# Mutations in a minibinder against a TetR transcriptional regulator CgmR-like C-terminal domain-containing protein

The target is a TetR transcriptional regulator CgmR-like C-terminal domain-containing protein from Micrococcales.

Target sequence: MNRIIDRWEADLHTRASTDAEPIDKLRAYVDYALNGDFDSSDLALLADVNLRERLSALWAERLTPWLGTDIDTDPASRASLRAARLLADGAWFNAALGIPTVRDDERSVLRAIALQLVNEGDPQ

Starting minibinder sequence: SSLLRRAIEIAIAAKKMQAYYLLALLLKSPDPDSEEGKEAIEIAREAIEILENLRERLEEADDDEDFDEILDELEEARKMIIEVMKILAS

Co-folded model of the target and the binder:
Amino acid sequence: MNRIIDRWEADLHTRASTDAEPIDKLRAYVDYALNGDFDSSDLALLADVNLRERLSALWAERLTPWLGTDIDTDPASRASLRAARLLADGAWFNAALGIPTVRDDERSVLRAIALQLVNEGDPQ
Amino acid sequence: SSLLRRAIEIAIAAKKMQAYYLLALLLKSPDPDSEEGKEAIEIAREAIEILENLRERLEEADDDEDFDEILDELEEARKMIIEVMKILAS
Repeated sequence: MNRIIDRWEADLHTRASTDAEPIDKLRAYVDYALNGDFDSSDLALLADVNLRERLSALWAERLTPWLGTDIDTDPASRASLRAARLLADGAWFNAALGIPTVRDDERSVLRAIALQLVNEGDPQ
Repeated sequence: SSLLRRAIEIAIAAKKMQAYYLLALLLKSPDPDSEEGKEAIEIAREAIEILENLRERLEEADDDEDFDEILDELEEARKMIIEVMKILAS
């Protein structure tokens, strides 16, 4: 459990620092979800959901700051950020399950789509 | 926007695949007729129906309010899939 969360945080921190703006953290999450290698060991983050109504307490505590759920912006920008996050969620989750959501030659296109949506949702 | 529409389409498709995969796991489990098993199967089937409805509504969507509504329901379907995962993990 902690080893997997440590790896996720280490990879996220290669992309953005702890004190980065929330939008930059979301960008890092999207990039990681669509660039990283995921396998069944990553599902341990979800399988340890014996804690009712939430993912693992460690997952919620350590990864929520990267998900961009607290970015206050206009509805159109918020929709772009939510779509990017949900696309990223689907990608890594399916990869970890072994479900072929995308072929290797499509991953760079999906990553570009998601990152452009984060940029469109950037309040700046 | 065509980019937003395409991203939502992909997100819906990914969640449908997750729901079908989890449903298959539930149906192959040792006790699919248990109370918990039947509950999880029903939730997964309902999530699939919601996601197909969202895919169809996305075809008709043409403004930010339509997309925001679809995204709200996609978040709810995501919660349903997590509930199925919680039952499978127990």

All structures are computed rather than measured, as is every judgment of whether a mutation strengthens, weakens or maintains binding.

## Design 1: R6A, A14Q and L74W

Mutating the starting binder with R6A, A14Q and L74W is predicted to be very harmful. In the binder's first helix, R6 originally rests against target I113, while A14 lies on target G90 and makes a backbone hydrogen bond to N94. L74, in the third helix, touches target L86. The mutant cannot be placed reliably on the target. Lost packing or crowding could be responsible, but no single mutation can be blamed, and the starting sequence is kept.

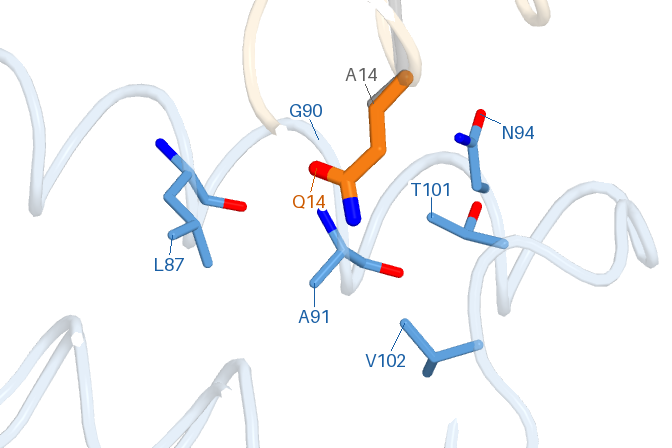
A14Q, laid onto the earlier design's pose near target G90, A91 and N94, with the old side chain gray, the new one orange and target residues blue. The close-ups each come from a single predicted structure, whose polar contacts are dashed; the text counts only contacts that most of the models share.

## Design 2: R6N, E75A and K86D

With R6N, E75A and K86D, computed binding goes down sharply. Besides its R6 contact with target I113, the starting binder uses E75 to form a salt bridge with target R85 and to touch L86, while binder K86 lies against target R52. Alanine cannot supply that salt bridge, which may contribute, but the mutant has no dependable binding pose to inspect. All three mutations are dropped.

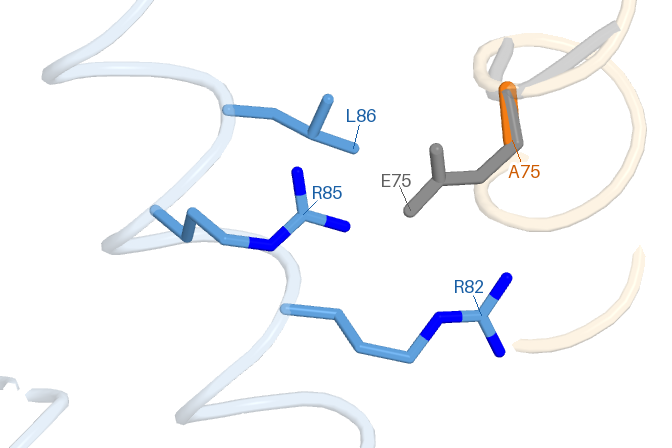
E75A, laid onto the earlier design's pose beside target R82, R85 and L86.

## Design 3: D72S, R78V and M85R

The combination of D72S, R78V and M85R is predicted to be strongly harmful. All lie in the binder's third helix. D72 originally pairs with target R82, binder R78 pairs with target D89 despite the like charge of target R85 nearby, and M85 touches target F93. No convincing complex emerges. Removing charge pairs and putting a charge at a hydrophobic contact are both plausible costs, and the starting design stays.

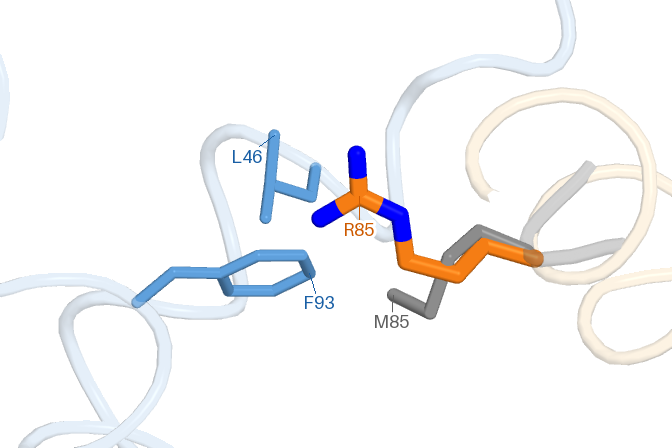
M85R, laid onto the earlier design's pose near target L46 and F93.

## Design 4: E75D

E75D alone sends computed binding far down. Aspartate keeps the negative charge but is a methylene group shorter, and the binder's position on the target becomes uncertain. Glutamate's length is probably needed to reach target R85 while lying against L86. This also makes E75A a plausible contributor in design 2. E75 is retained.

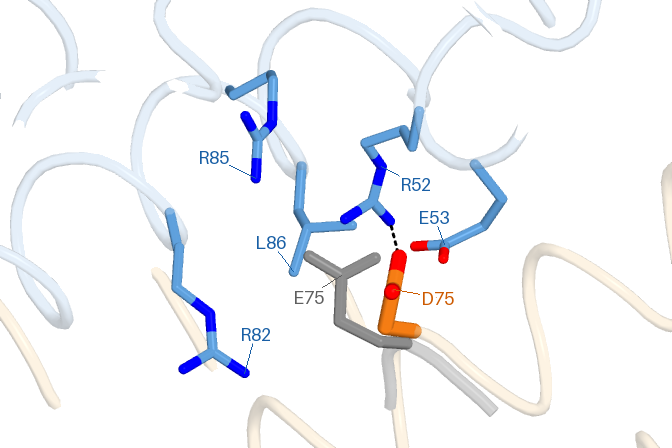
E75D, with target R52, E53, R82, R85 and L86.

## Design 5: M17L and Q18Y

Together, M17L and Q18Y are predicted to be very harmful. In the first helix, binder M17 reaches target loop residues I99 and T101, while Q18 touches F93 and hydrogen-bonds to N94. Branched leucine and bulky tyrosine may fit less readily than these flexible side chains, although the mutant gives no trustworthy pose to confirm this. Neither is kept.

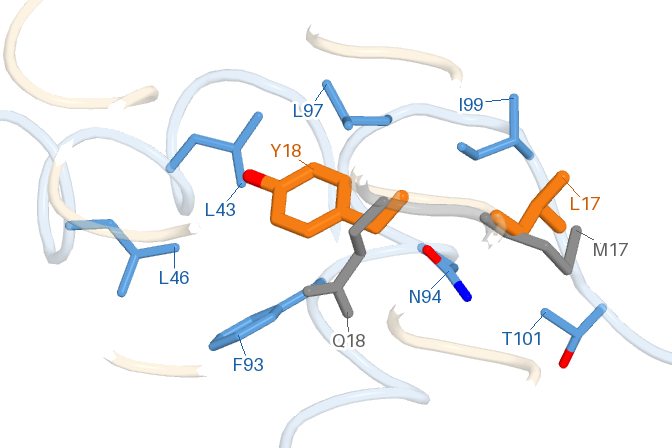
Q18Y and M17L, with target F93, N94, L97, I99 and T101.

## Design 6: E83K

Computed binding goes up with E83K. This position in the binder's third helix has no consistent contact with the target as either glutamate or lysine, so the contacts do not explain the gain. The mutant becomes the best design so far, and K83 is carried forward.

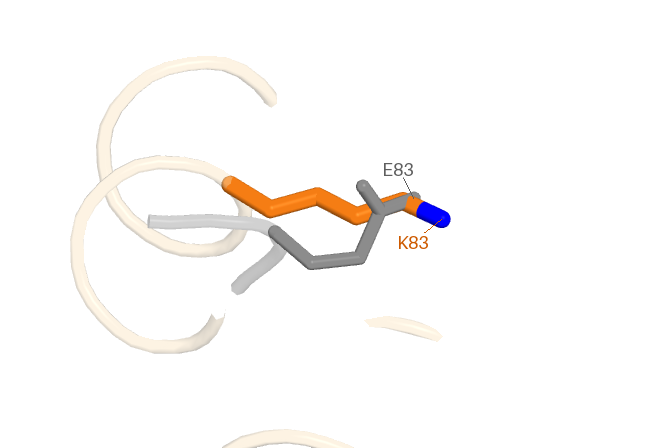
E83K, with no target residue near enough to be drawn.

## Design 7: L4F and A89L

Adding L4F and A89L is predicted to be highly harmful. Binder L4 sits against target A79 and L117, and A89, near the binder's opposite terminus, only grazes target A47 and D48. Both mutations add bulk, and the binder no longer settles into a credible pose. Either site may lack room, so the cause is unresolved. Design 6 remains the best design so far.

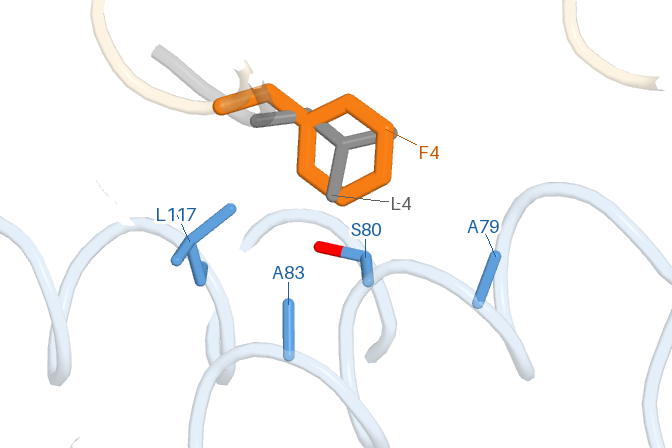
L4F, with target A79, S80, A83 and L117.

## Design 8: A14F and Q18M

With A14F and Q18M, computed binding goes up substantially. Binder A14 rests only on target G90, whereas F14 also reaches A91, T101, V102 and L110 and keeps the backbone hydrogen bond to N94. Glycine has no side chain, so the ring plausibly fills space left open above G90.

Binder M18 gives up glutamine's hydrogen bonds to target N94 and the G90 backbone, keeps the F93 contact and adds L97, a hydrophobic setting that suits methionine. Elsewhere, binder K15 gains a hydrogen bond to the target L86 backbone, and M17 loses touch with target I99. Both mutations are carried forward, though this comparison cannot divide the credit.

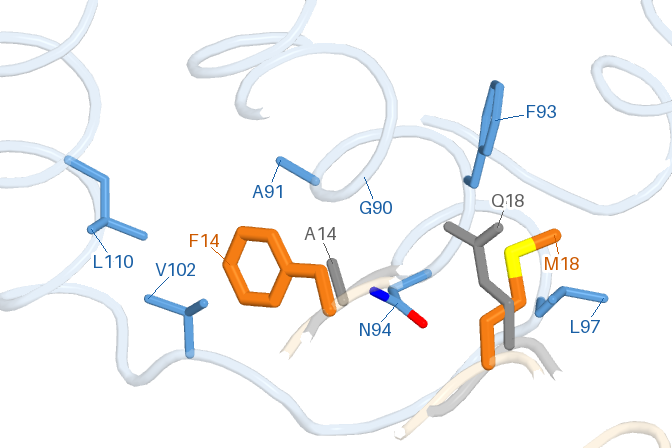
A14F and Q18M, with target G90, A91, F93, N94, L97, V102 and L110.

## Design 9: L3K, I82L and M85L

L3K, I82L and M85L are jointly predicted to be helpful. At the start of the binder's first helix, K3 keeps leucine's contact with target Q116 but loses I113 and L117. In the third helix, L82 keeps isoleucine's contact with target L46 and adds F93, while L85 stays on target L46 and gives up methionine's contact with L97. Better packing against F93 might outweigh the losses, but no mutation is tested alone. This becomes the best design so far, with all three retained.

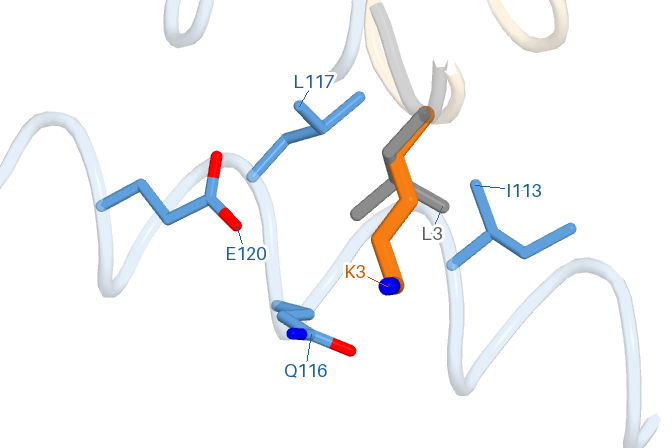
L3K, with target I113, Q116, L117 and E120.

## Design 10: I10V and A24Q

The pair I10V and A24Q is predicted to be harmless, with no clear gain. Binder V10 touches target L87 and L110 just as isoleucine does, suggesting that a slightly smaller hydrophobic side chain suffices. Binder position 24 makes no lasting target contact in either form. Design 9 is kept.

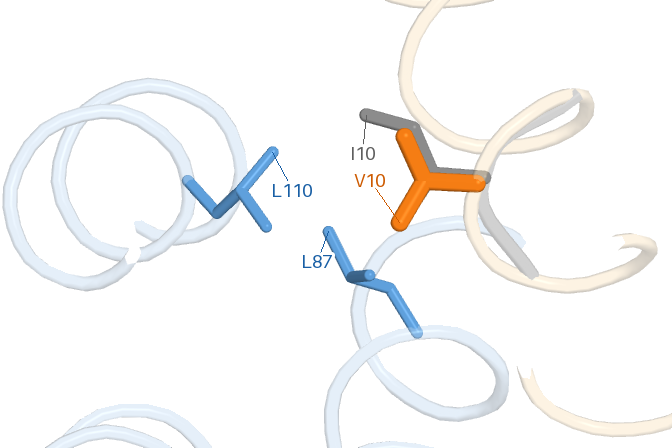
I10V, with target L87 and L110.

## Design 11: A11W and L22I

Computed binding goes down steeply when A11W and L22I are introduced. In the first helix, binder A11 lies against target L86 and L22 against target L97. The mutant's placement is unreliable. Tryptophan may be too large for a close helix-to-helix contact, although isoleucine's different branching could also matter. Both mutations are discarded.

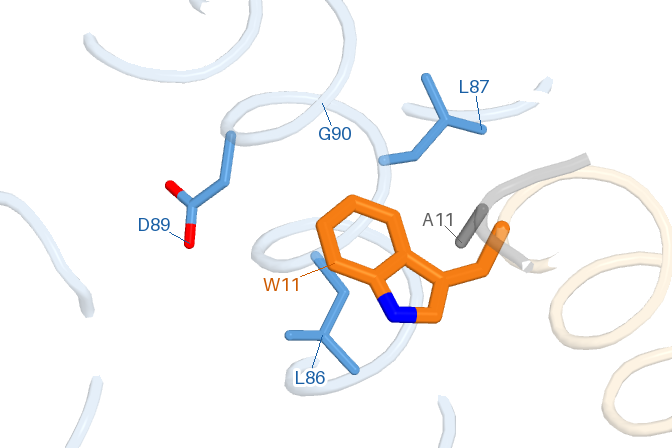
A11W, with target L86, L87, D89 and G90.

## Design 12: R5E and E69D

R5E and E69D leave computed binding about level. These positions, in the binder's first and third helices, have no persistent target contact before or after, which probably explains why even a charge reversal is tolerated. Design 9 remains the best design so far.

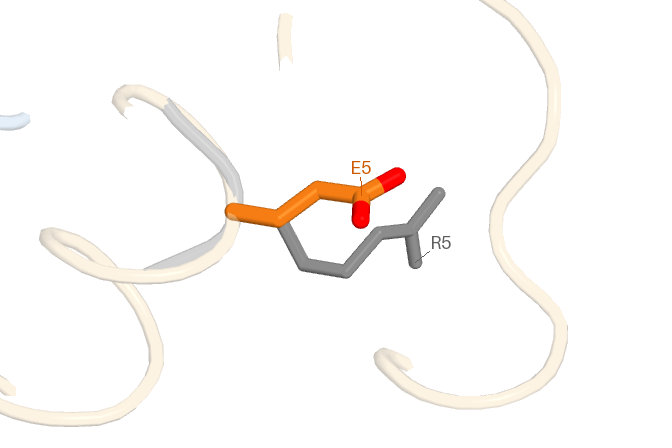
R5E, with no target residue within drawing range.

## Design 13: F14A

Reverting the binder's phenylalanine with F14A is predicted to be harmful. Alanine keeps the target G90 contact and the backbone hydrogen bond to N94, but loses A91, T101, V102 and L110. Binder R78 also comes close to the like charge of target R85. Because M18 is still present, this design isolates a benefit of phenylalanine over alanine, probably from filling the space around G90. F14 stays.

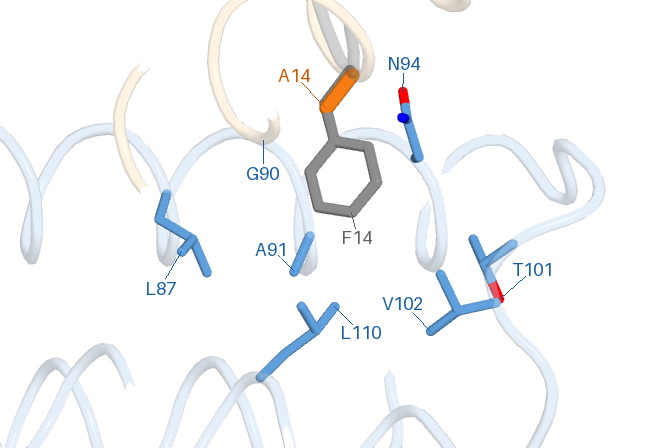
F14A, with target G90, A91, N94, T101, V102 and L110.

## Design 14: D68W

Computed binding goes down with D68W. In the binder's third helix, D68 forms salt bridges with target R78 and R82. Tryptophan instead lies against those arginines and A79. Further along, binder L71 loses its backbone hydrogen bond to target R82, E75 loses contact with target L86, and L82 with target F93, while binder R78 approaches target R85. These changes suggest that the large ring disturbs the seating of the helix. D68 is retained.

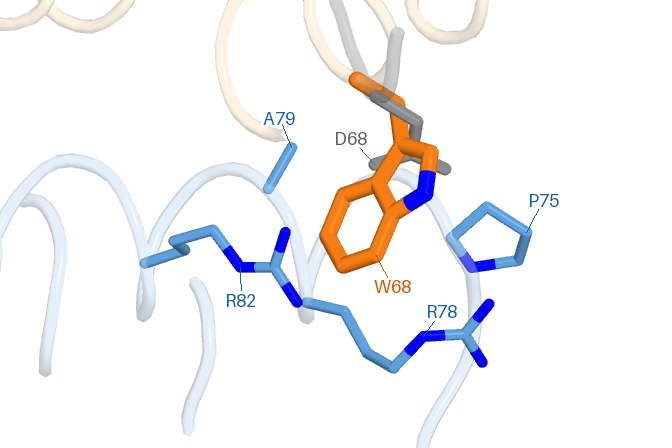
D68W, with target P75, R78, A79 and R82.

## Design 15: I10V and F14Q

Combining I10V with F14Q is predicted to be harmless. Binder V10 again touches target L87 and L110. Q14 loses the ring's contacts with target A91, T101, V102 and L110, but keeps G90 and the backbone hydrogen bond to N94, and adds a hydrogen bond to the L87 backbone. That bond may compensate in a way alanine cannot, so an aromatic residue appears optional. This casts doubt on A14Q as the cause in design 1, although the surrounding sequence differs. Neither mutation is adopted.

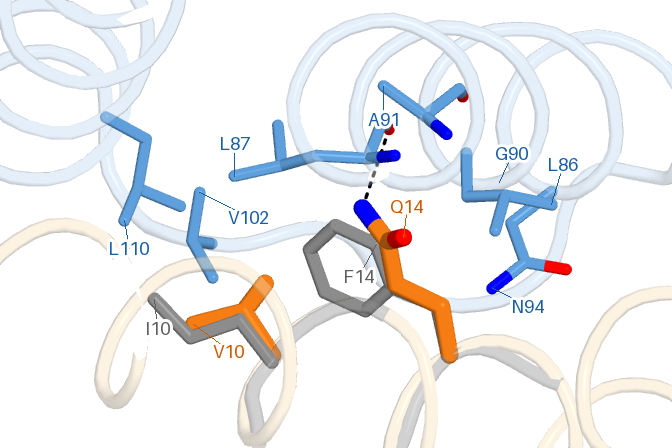
F14Q and I10V, with target L87, G90, A91, N94, V102 and L110.

## Design 16: I10V, E46D and D68L

Computed binding holds roughly steady with I10V, E46D and D68L. Binder V10 keeps its usual partners, and position 46, in the binder's second helix, has no stable target contact either way. L68 trades the salt bridges to target R78 and R82 for packing against target P75, R78 and A79. Binder D64 also gains contact with P75, and this added packing may offset the lost charge pairs. Binder K15 exchanges its hydrogen bond to the target L86 backbone for contact with F93, and binder R78 nears target R85. Design 9 is kept.

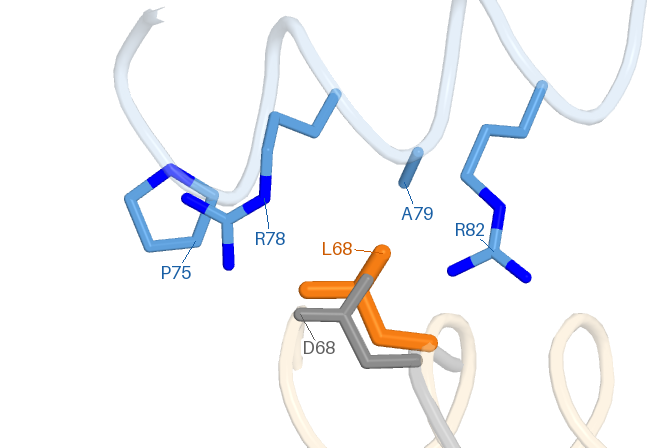
D68L, with target P75, R78, A79 and R82.

## Design 17: D68L and I70V

D68L with I70V is predicted to be harmless as well. Binder position 70 makes no regular target contact before or after. L68 again replaces the salt bridges with packing against target P75, R78 and A79, with binder D64 reaching P75 and binder R78 nearing target R85. The hydrogen bonds from binder K15 to target L86 and from binder L71 to target R82 are lost. Leucine's tolerance in both backgrounds suggests that tryptophan's cost comes from its bulk or shape more than from the missing charge. These mutations are not carried forward.

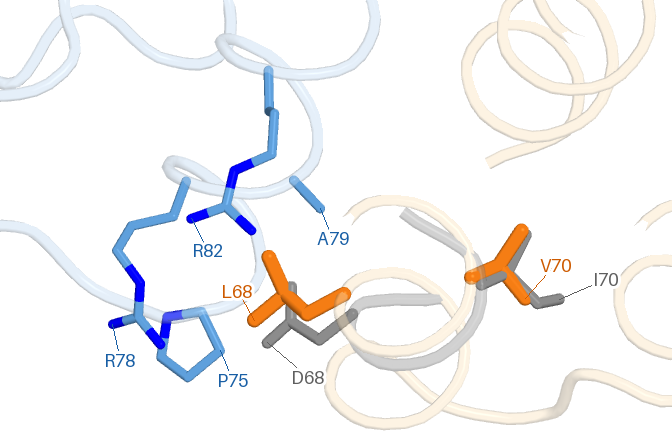
D68L and I70V, with target P75, R78, A79 and R82.

## The final design

Design 9 is the best overall, carrying L3K, A14F, Q18M, I82L, E83K and M85L. Its computed binding is far above that of the starting design, and its interface is predicted with confidence.

Final sequence: SSKLRRAIEIAIAFKKMMAYYLLALLLKSPDPDSEEGKEAIEIAREAIEILENLRERLEEADDDEDFDEILDELEEARKMILKVLKILAS

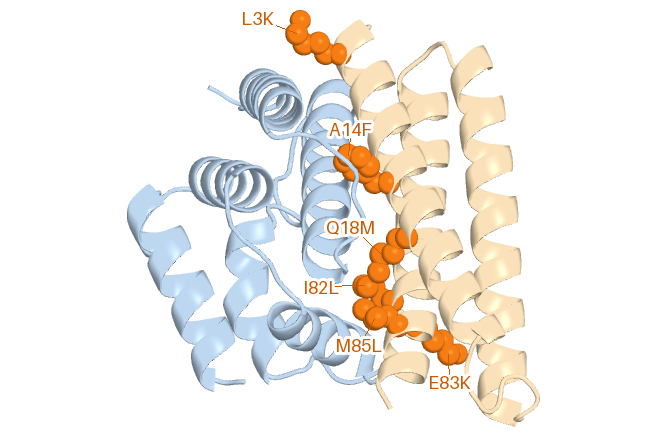
The whole final complex, with the target pale blue, the binder pale orange and side chains that differ from the start as orange spheres.

## What the predictions favor for this target

The predictions favor a largely hydrophobic face formed by the binder's first and third helices. Position 14 needs more than alanine over target G90: phenylalanine packs there, and hydrogen-bonding glutamine does about as well alongside V10. Position 10 accepts isoleucine or valine against target L87 and L110. Binder M17, M18, Y21 and L22 cover the target patch of F93, L97, I99 and T101, while L82 and L85 meet target L46, although their individual contributions are untested.

Along the target's arginine-rich helix, the predictions favor glutamate at binder position 75, paired with target R85. Binder D72 and R78 supply further salt bridges to target R82 and D89. Position 68 accepts aspartate or leucine. Lysine is favored over glutamate at binder position 83, for reasons the contacts do not reveal.

The clearest mutations to avoid are E75D, D68W and a return to alanine at position 14. Extra bulk at binder positions 4, 11, 18, 74 and 89 also calls for caution, though its predicted harm is seen only in combination with other mutations.